# Side-chain swaps in a minibinder against Leptospira Rof

The starting design is a 70-residue, three-helix minibinder that rests its first and third helices against Rof, a transcriptional antiterminator from Leptospira.

Target sequence: MNVYVPVACDFYDRLEEIVLRKRKVSLEWIGENETQPVKTPKIRILDLVSANREEFAVLEGGEKIRLDKILKIES

Starting design: SLFRLLIRLFRRRIRRAESAREAYEIYEEFARVVAALAGSLSDDDEFEVERLYQRIERIYERLAEREAAQ

Folding the sequences together gives this model.
């Protein structure tokens, strides 16, 4: 989907808890032009930010992932 | 920004609400804050307001439904 539809509040809250507790997680996500998901190594999410009506996770290392691209969160 | 911190504060409060009455009081308090800032909110701020209203509504409905079932 090109247009961002905000993720469910419960999903957002799961991500915010990970940020606040500084937990390392692996995110399975799919890029805009990809057909196969990829997994991150176990990393921290530094922040959740909004811009232009889209919401993003800022990862250790500086990568930003729009929240609707995140398929799974693995502890 | 100060507004972002305010949103985070209200988000935490509504997440921890234990009754429909408490959720409604938080809604009213937030609505007064938004009204006081009318005209000074950016488009990104307005998006955050929409997201918080959606969260408050969902939590209020859950609590009200639970209480009606008791």
């Amino acid at each position: 989907m090109n247009v961002y539809v905000p993720v469910a509040c419960d999903f957002y809250d799961r991500l915010e808890e990970i940020v606040l507790r500084k937990r390392k997680v692996s995110l399975e996500w799919i890029g805009e032009n990809e057909t196969q998901p990829v997994k991150t190594p176990k990393i921290r999410i530094l922040d959740l930010v909004s811009a232009n009506r889209e919401e993003f996770a800022v990862l250790e290392g500086g990568e930003k992932i729009r929240l609707d691209k995140i398929l799974k969160i693995e502890s | 920004s100060l507004f972002r911190l305010l949103i985070r504060l209200f988000r935490r409060r509504i997440r921890r609400a234990e009754s429909a009455r408490e959720a409604y009081e938080i809604y009213e308090e937030f609505a007064r804050v938004v009204a006081a800032l009318a005209g000074s909110l950016s488009d990104d701020d307005e998006f955050e307001v929409e997201r918080l209203y959606q969260r408050i509504e969902r939590i209020y409905e859950r609590l009200a439904e639970r209480e009606a079932a008791q």

On binder helix 1, R11 lies against target Y12 and forms a salt bridge with target E16, while R15 pairs with target D13 and E16. Binder R4 reaches a target strand at D47 and L48.

On binder helix 3, F47 sits against target S50, R53 and E55. Around it, binder D44 hydrogen-bonds to the backbone of target N52, E48 hydrogen-bonds to target S50, and E50 pairs with target R53. Binder R51 meets target P6, E55 and the V7 backbone, and binder R55 meets target C9 and D13.

All structures and changes in binding described here are computed, not measured in the lab. Each mutant is made from the best design so far, the current lead, and compared with it. Swaps always refer to binder residues.

## R4E + R58E

In the starting design, R4 forms a salt bridge with target D47 and a hydrogen bond to the backbone of target L48, while R58 only grazes target C9. With glutamate at both positions, computed binding is essentially unchanged, and neither swap is kept.

E4 has no lasting contact with the target, E58 settles against target C9, and binder R15 loses its salt bridge with target D13. A loss at one site may offset a gain at the other, or both swaps may matter little.

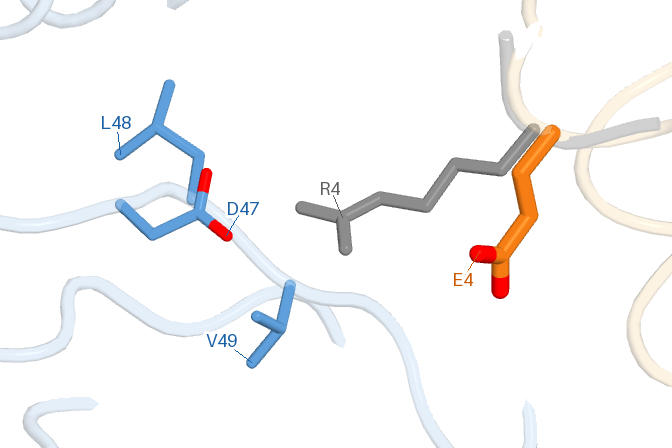
The R4E swap beside target D47, L48 and V49, with the old side chain in gray, the new one in orange and target residues in blue. Throughout, dashed lines are the polar contacts of just the one model drawn; the text counts only contacts that most of the models share.

## R15N

R15, on helix 1, lies against target D13 and forms salt bridges with target D13 and E16. Replacing it with asparagine is predicted to weaken binding, so the starting design remains the current lead.

The mutant cannot be placed reliably on the target, which leaves its contacts unknown. A short, neutral amide probably lacks both the reach and the charge to engage the two carboxylates.

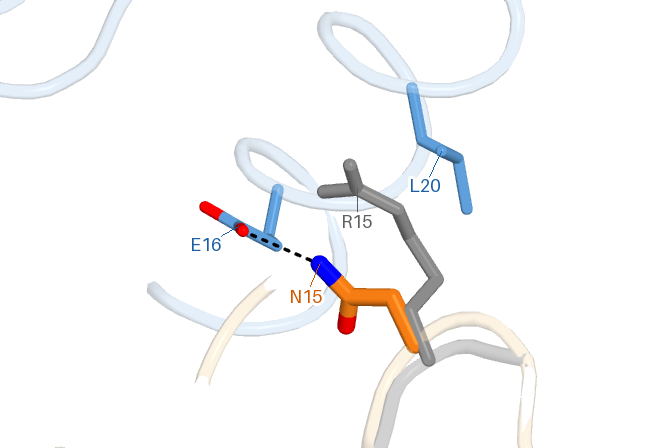
The R15N swap with target E16 and L20, the old binder overlaid on the new pose.

## F47N

The ring of F47, on helix 3, rests against target S50, R53 and E55. With asparagine in its place, computed binding goes down sharply, and the swap is discarded.

Here too the binder's position is too uncertain for contacts to be read. The ring likely supplies a broad packing surface within a largely polar interface, which a small amide cannot replace.

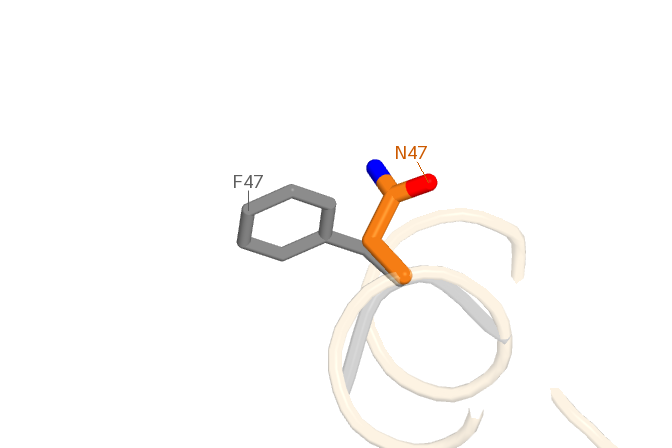
The F47N swap, with the old binder overlaid on the new pose and no target residue near enough to draw.

## E48D

E48, on helix 3, hydrogen-bonds to target S50, and aspartate offers the same charge on a side chain one carbon shorter. The swap is predicted to strengthen binding, and this mutant becomes the current lead.

D48 makes the same hydrogen bond, so the contacts alone do not explain the gain. One possibility is that the shorter side chain gives up less freedom of movement when it engages the serine.

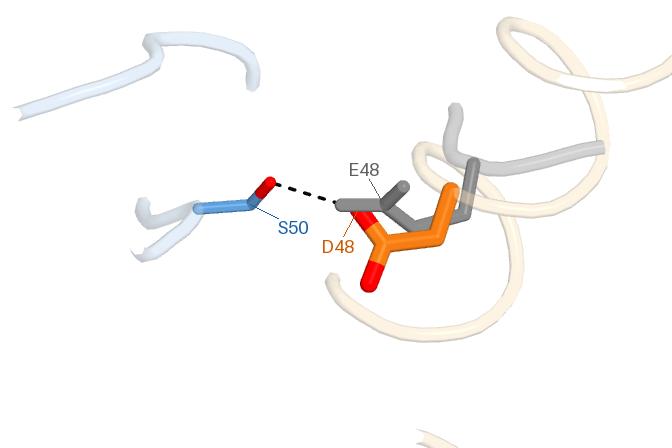
The E48D swap beside target S50.

## R12V + R58E

R12, on helix 1, has no stable contact with the target, and R58, on helix 3, only brushes target C9. When they become valine and glutamate, computed binding goes up by a large margin. Both swaps join E48D in the current lead.

V12 lightly touches target L20, and E58 packs against target C9. Elsewhere, binder R8 gains a salt bridge with target E16, and binder R15 now lies against target E16 and E17. Removing two arginines from a crowded, positive surface may let the remaining ones settle better on the target's acidic helix. Neither swap is tested alone, so the credit belongs to the pair.

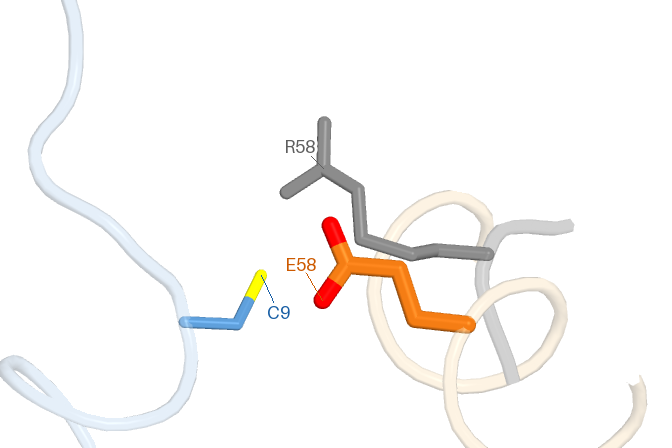
The R58E swap beside target C9.

## V49A + R55Q

Both positions are on helix 3. V49 makes no persistent target contact, whereas R55 in the current lead rests on target C9 and forms salt bridges with target D10 and D13. The double swap is predicted to weaken binding greatly and is not kept.

A49 remains out of contact, and Q55 stays against target C9 without either salt bridge. Binder R15 also loses its packing against target E16 and E17, as does binder D44 against target A51. The missing charge at position 55 is a plausible cause, though this mutant cannot separate the two swaps.

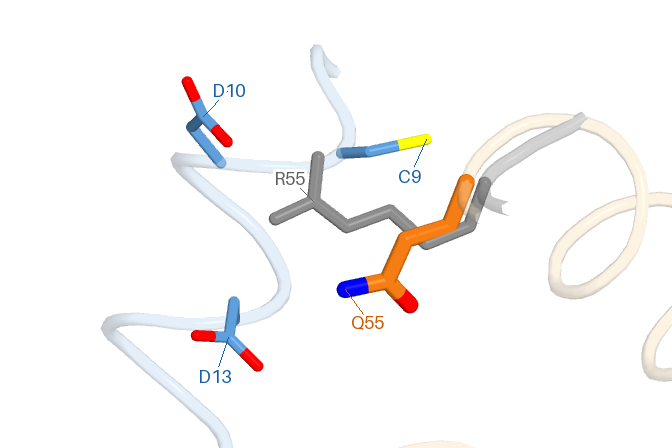
The R55Q swap with target C9, D10 and D13.

## E50K

E50, on helix 3, forms a salt bridge with R53 in a target loop. Computed binding goes down when lysine reverses its charge, and the current lead stands.

K50 finds no steady partner on the target. The likely cost is the lost ion pair, perhaps compounded by placing a positive charge near the target's arginine.

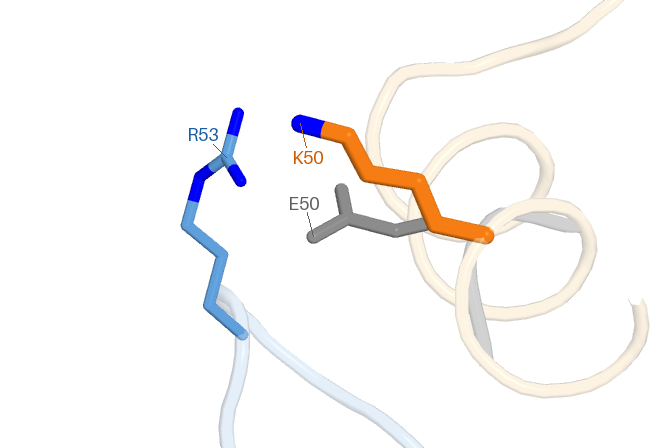
The E50K swap beside target R53.

## R4K + R55Q

R4 engages target D47 and the backbone of target L48, while R55 spans target C9, D10 and D13. With lysine and glutamine at these positions, computed binding goes down steeply, and the mutant is set aside.

K4 merely skims target S50, and Q55 keeps only the packing against target C9. Binder R15 loses its salt bridge with target D13 and its packing against target E16. R55Q is common to this large loss and the one with V49A, which casts suspicion on it, although contacts are lost at position 4 as well.

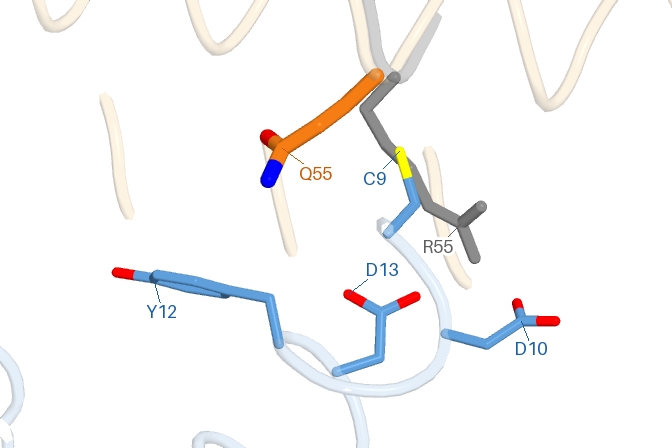
The R55Q swap with target C9, D10, Y12 and D13.

## R55Q

This mutant changes only R55, which lies on target C9 and pairs with target D10 and D13. The single swap is predicted to weaken binding severely, so the current lead keeps its arginine.

Q55 still touches target C9 and hydrogen-bonds to target D13, but both salt bridges are gone. Binder R62 also loses its salt bridge with target D10, and binder R15 no longer packs against target E16 and E17. A neutral hydrogen bond appears to be a poor substitute for a positive charge beside two aspartates. R55Q alone is enough to account for the large losses in both earlier mutants that contain it.

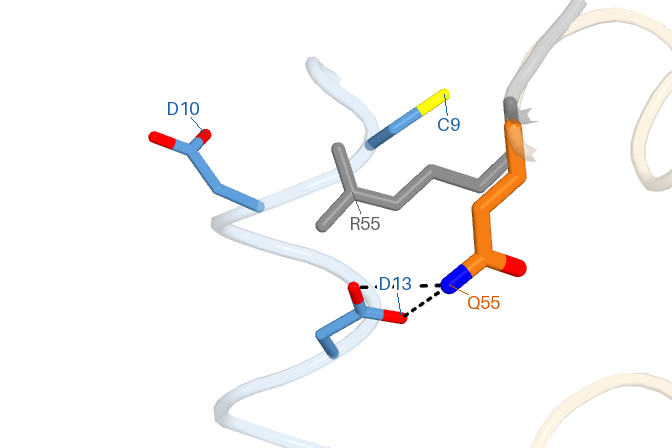
The R55Q swap beside target C9, D10 and D13.

## E28L

E28 lies on helix 2 and has no sustained contact with the target. With leucine there, computed binding goes down, and the swap is dropped.

L28 does not engage the target either, so the contacts offer no explanation. The glutamate may help the binder through its overall charge or through interactions within the fold.

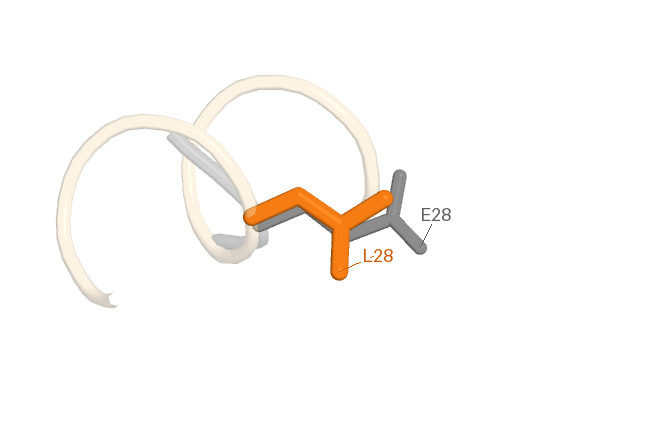
The E28L swap, with no target residue close enough to be shown.

## S40L

S40 sits in the loop between helices 2 and 3, without a stable target contact. Swapping it for leucine leaves computed binding about level, and the current lead is retained.

L40 likewise has no partner on the target. This loop position seems able to take a larger, nonpolar side chain with little consequence for the interface.

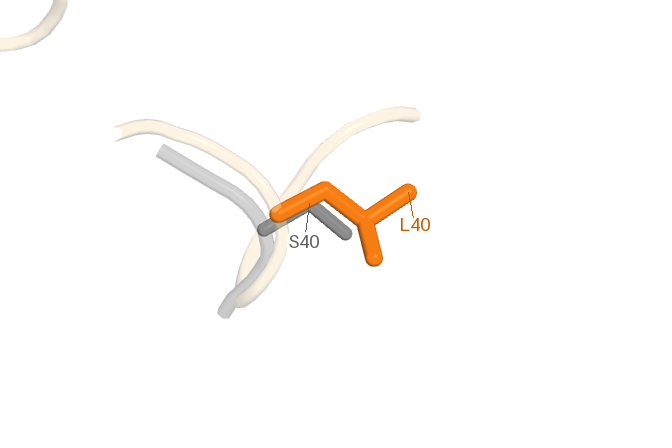
The S40L swap, with no target residue within drawing range.

## R55K

R55 packs against target C9 and bridges target D10 and D13, and lysine preserves its positive charge. Computed binding goes down sharply, and the swap is rejected.

K55 retains the contact with target C9 and the salt bridge with target D13, but not the one with target D10. Packing is also lost between binder R15 and target E16 and E17, and between binder D44 and target A51. Charge alone therefore seems insufficient. Arginine's longer reach and broad guanidinium group probably let it hold both aspartates, which neither lysine nor glutamine does.

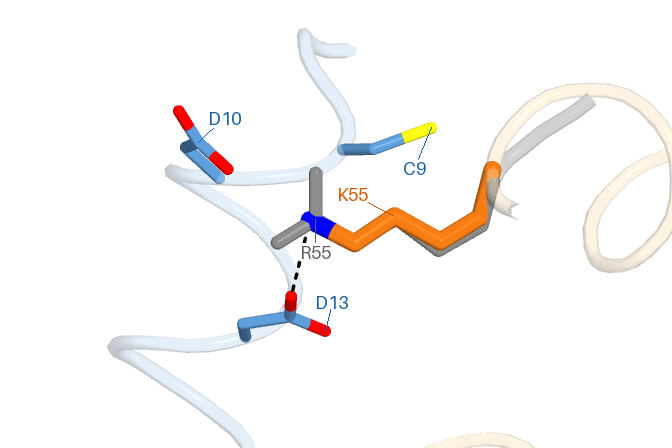
The R55K swap with target C9, D10 and D13.

## R4K + V49A

R4 pairs with target D47 and hydrogen-bonds to the backbone of target L48, while V49 has no regular target contact. Together the swaps are predicted to weaken binding, and neither is carried forward.

K4 reproduces both of the arginine's interactions, and A49 stays out of contact. However, binder R15 loses its packing against target E16 and E17, and binder D44 its packing against target A51. The smaller side chain at position 49 may alter how helix 3 is supported, though this pair alone cannot assign the cause.

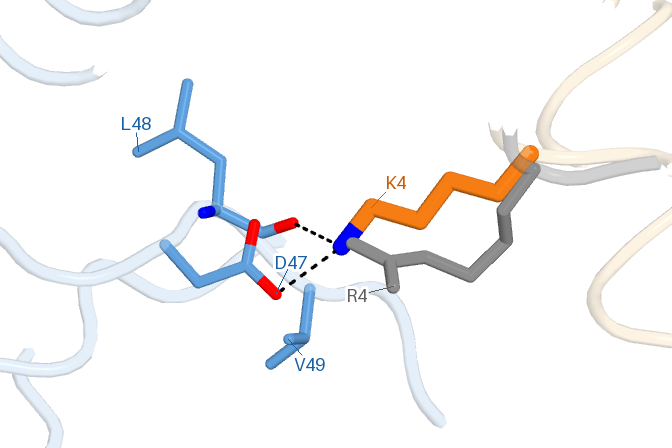
The R4K swap with target D47, L48 and V49.

## R4K + R32G

The swap at R4, the partner of target D47 and L48, is now combined with glycine at R32, a helix 2 residue with no lasting target contact. Computed binding is little changed, and the current lead stays in place.

K4 again keeps the salt bridge and the backbone hydrogen bond, and G32 does not engage the target. Glycine often destabilizes helices, but no net cost appears here. The result suggests that lysine is acceptable at position 4.

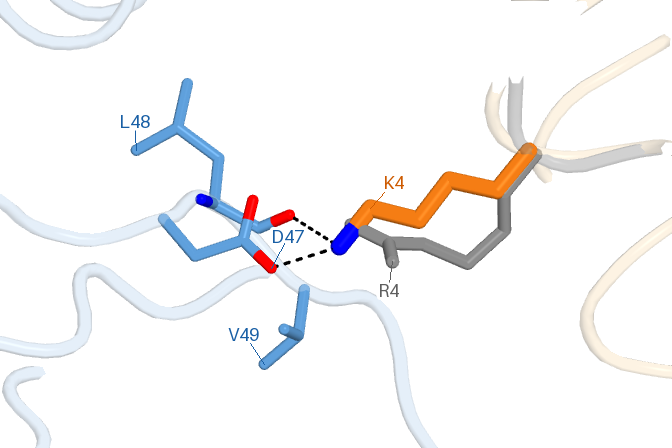
The R4K swap beside target D47, L48 and V49.

## E46R

E46 is on helix 3, next to binder F47, and holds no steady contact with the target. Reversing its charge has no clear effect on computed binding, and the swap is not adopted.

R46 gains no partner. The contrast with E50K suggests that a charge on this stretch of helix matters more when it pairs directly with the target.

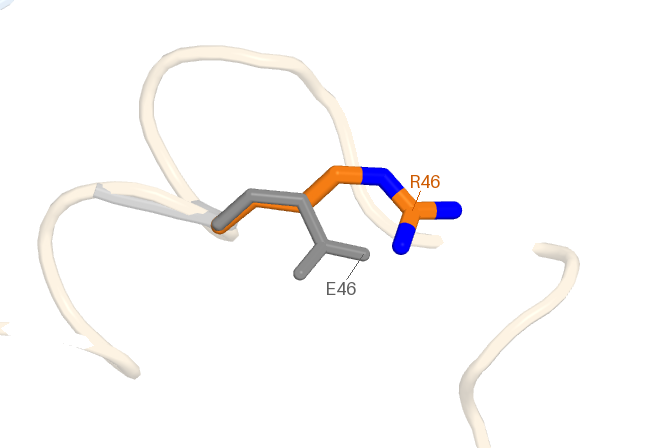
The E46R swap, with no target residue near enough to appear.

## R4K

Here the only change is at R4, which contacts target D47 and the backbone of target L48. Computed binding holds about steady, and the current lead is unchanged.

K4 preserves both interactions, and binder R15 loses its packing against target E16 at no evident cost. Since R4K is neutral by itself, V49A is the likelier source of the loss in R4K + V49A, either alone or through the combination.

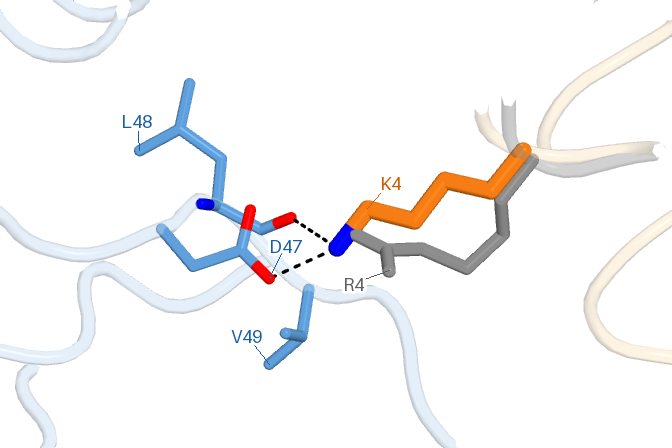
The R4K swap next to target D47, L48 and V49.

## R4K + L5D

These swaps are neighbors near the start of helix 1, where R4 contacts target D47 and L48, and binder L5 has no stable partner on the target. Binding is predicted to stay much the same, and the pair is not kept.

Neither K4 nor D5 holds a contact with the target. The interactions at position 4 thus disappear without a clear penalty, which implies that they contribute little and agrees with the neutral result for R4E + R58E.

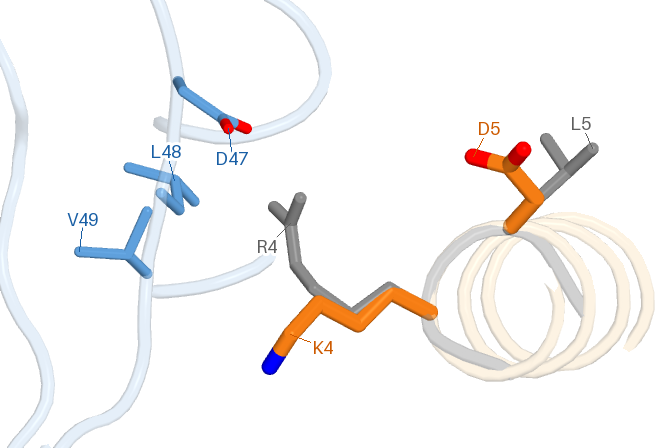
The R4K + L5D swaps with target D47, L48 and V49.

## R55Q + I59T

R55 lies against target C9 and pairs with target D10 and D13. I59, one turn farther along binder helix 3, has no persistent target contact. Computed binding goes down with the two swaps, and the current lead is retained.

Q55 packs against target C9 and hydrogen-bonds to target D13, while T59 stays out of contact. As with R55Q alone, binder R62 loses its salt bridge with target D10, and binder R15 its packing against target E16 and E17. Binder Q54 gains a contact with target C9, which may help explain why the loss is milder than for the single swap.

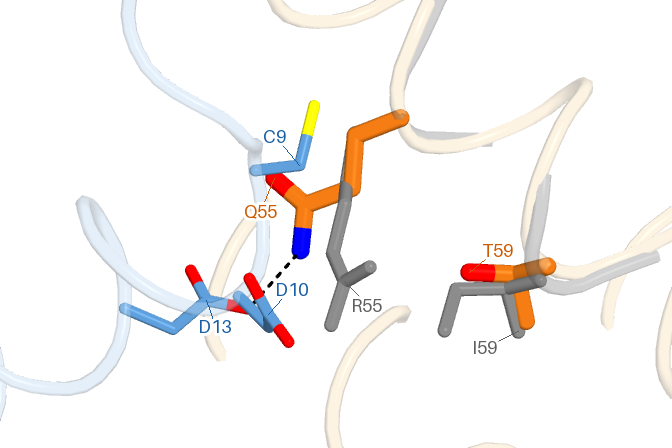
The R55Q + I59T swaps with target C9, D10 and D13.

## R12V + E48D + R58E in the final complex

The best design overall carries R12V + E48D + R58E and is predicted to bind much more strongly than the starting design, with a confidently modelled interface.

Final design: SLFRLLIRLFRVRIRRAESAREAYEIYEEFARVVAALAGSLSDDDEFDVERLYQRIEEIYERLAEREAAQ

On helix 1, binder R8 forms salt bridges with target E16 and D47, R11 engages target Y12 and E16, and R15 pairs with target D13, E16 and E17. On helix 3, binder F47 packs against target P6, R53 and E55, R55 bridges target D10 and D13, and R62 also pairs with target D10. One possible strain is that binder R16 lies close to the like-charged target R21.

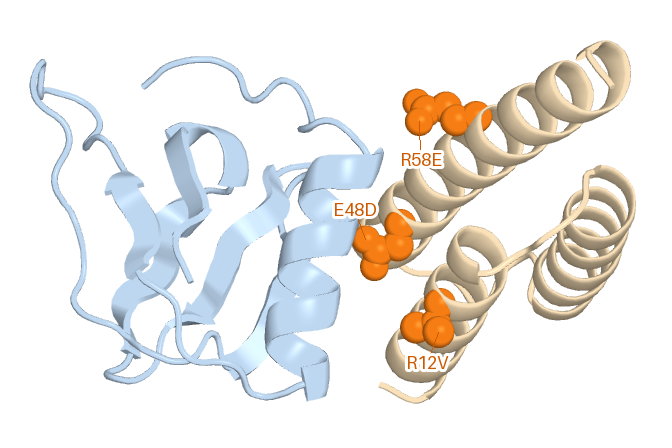
The whole final complex, with the target in pale blue, the binder in pale orange and the side chains changed by R12V + E48D + R58E as orange spheres.

## What Rof wants from a binder

The predictions favor arginines facing the target's acidic helix at D10, D13, E16 and E17. The evidence is strongest at binder position 55, where both glutamine and lysine cause large losses, and at position 15, where asparagine falls short. Binder R8, R11, R51 and R62 also form salt bridges in the model, but no mutant tests them.

Along the target's S50 to E55 segment, the predictions favor a large packing residue, here phenylalanine, at binder position 47. They also prefer aspartate over glutamate at binder position 48 and an acidic side chain at position 50, opposite target R53. Valine at binder position 12 and glutamate at 58 are favored as a pair over arginines, so more positive charge is not always better.

Binder position 4 is tolerant despite its contacts, and the swaps tried at 5, 32, 40 and 46 make little difference. The changes to avoid, by these predictions, are replacing binder R55, putting a small amide at 15 or 47, and reversing the charge at 50. Binder E28 and probably V49 are also best left in place, even though neither holds a steady contact with the target.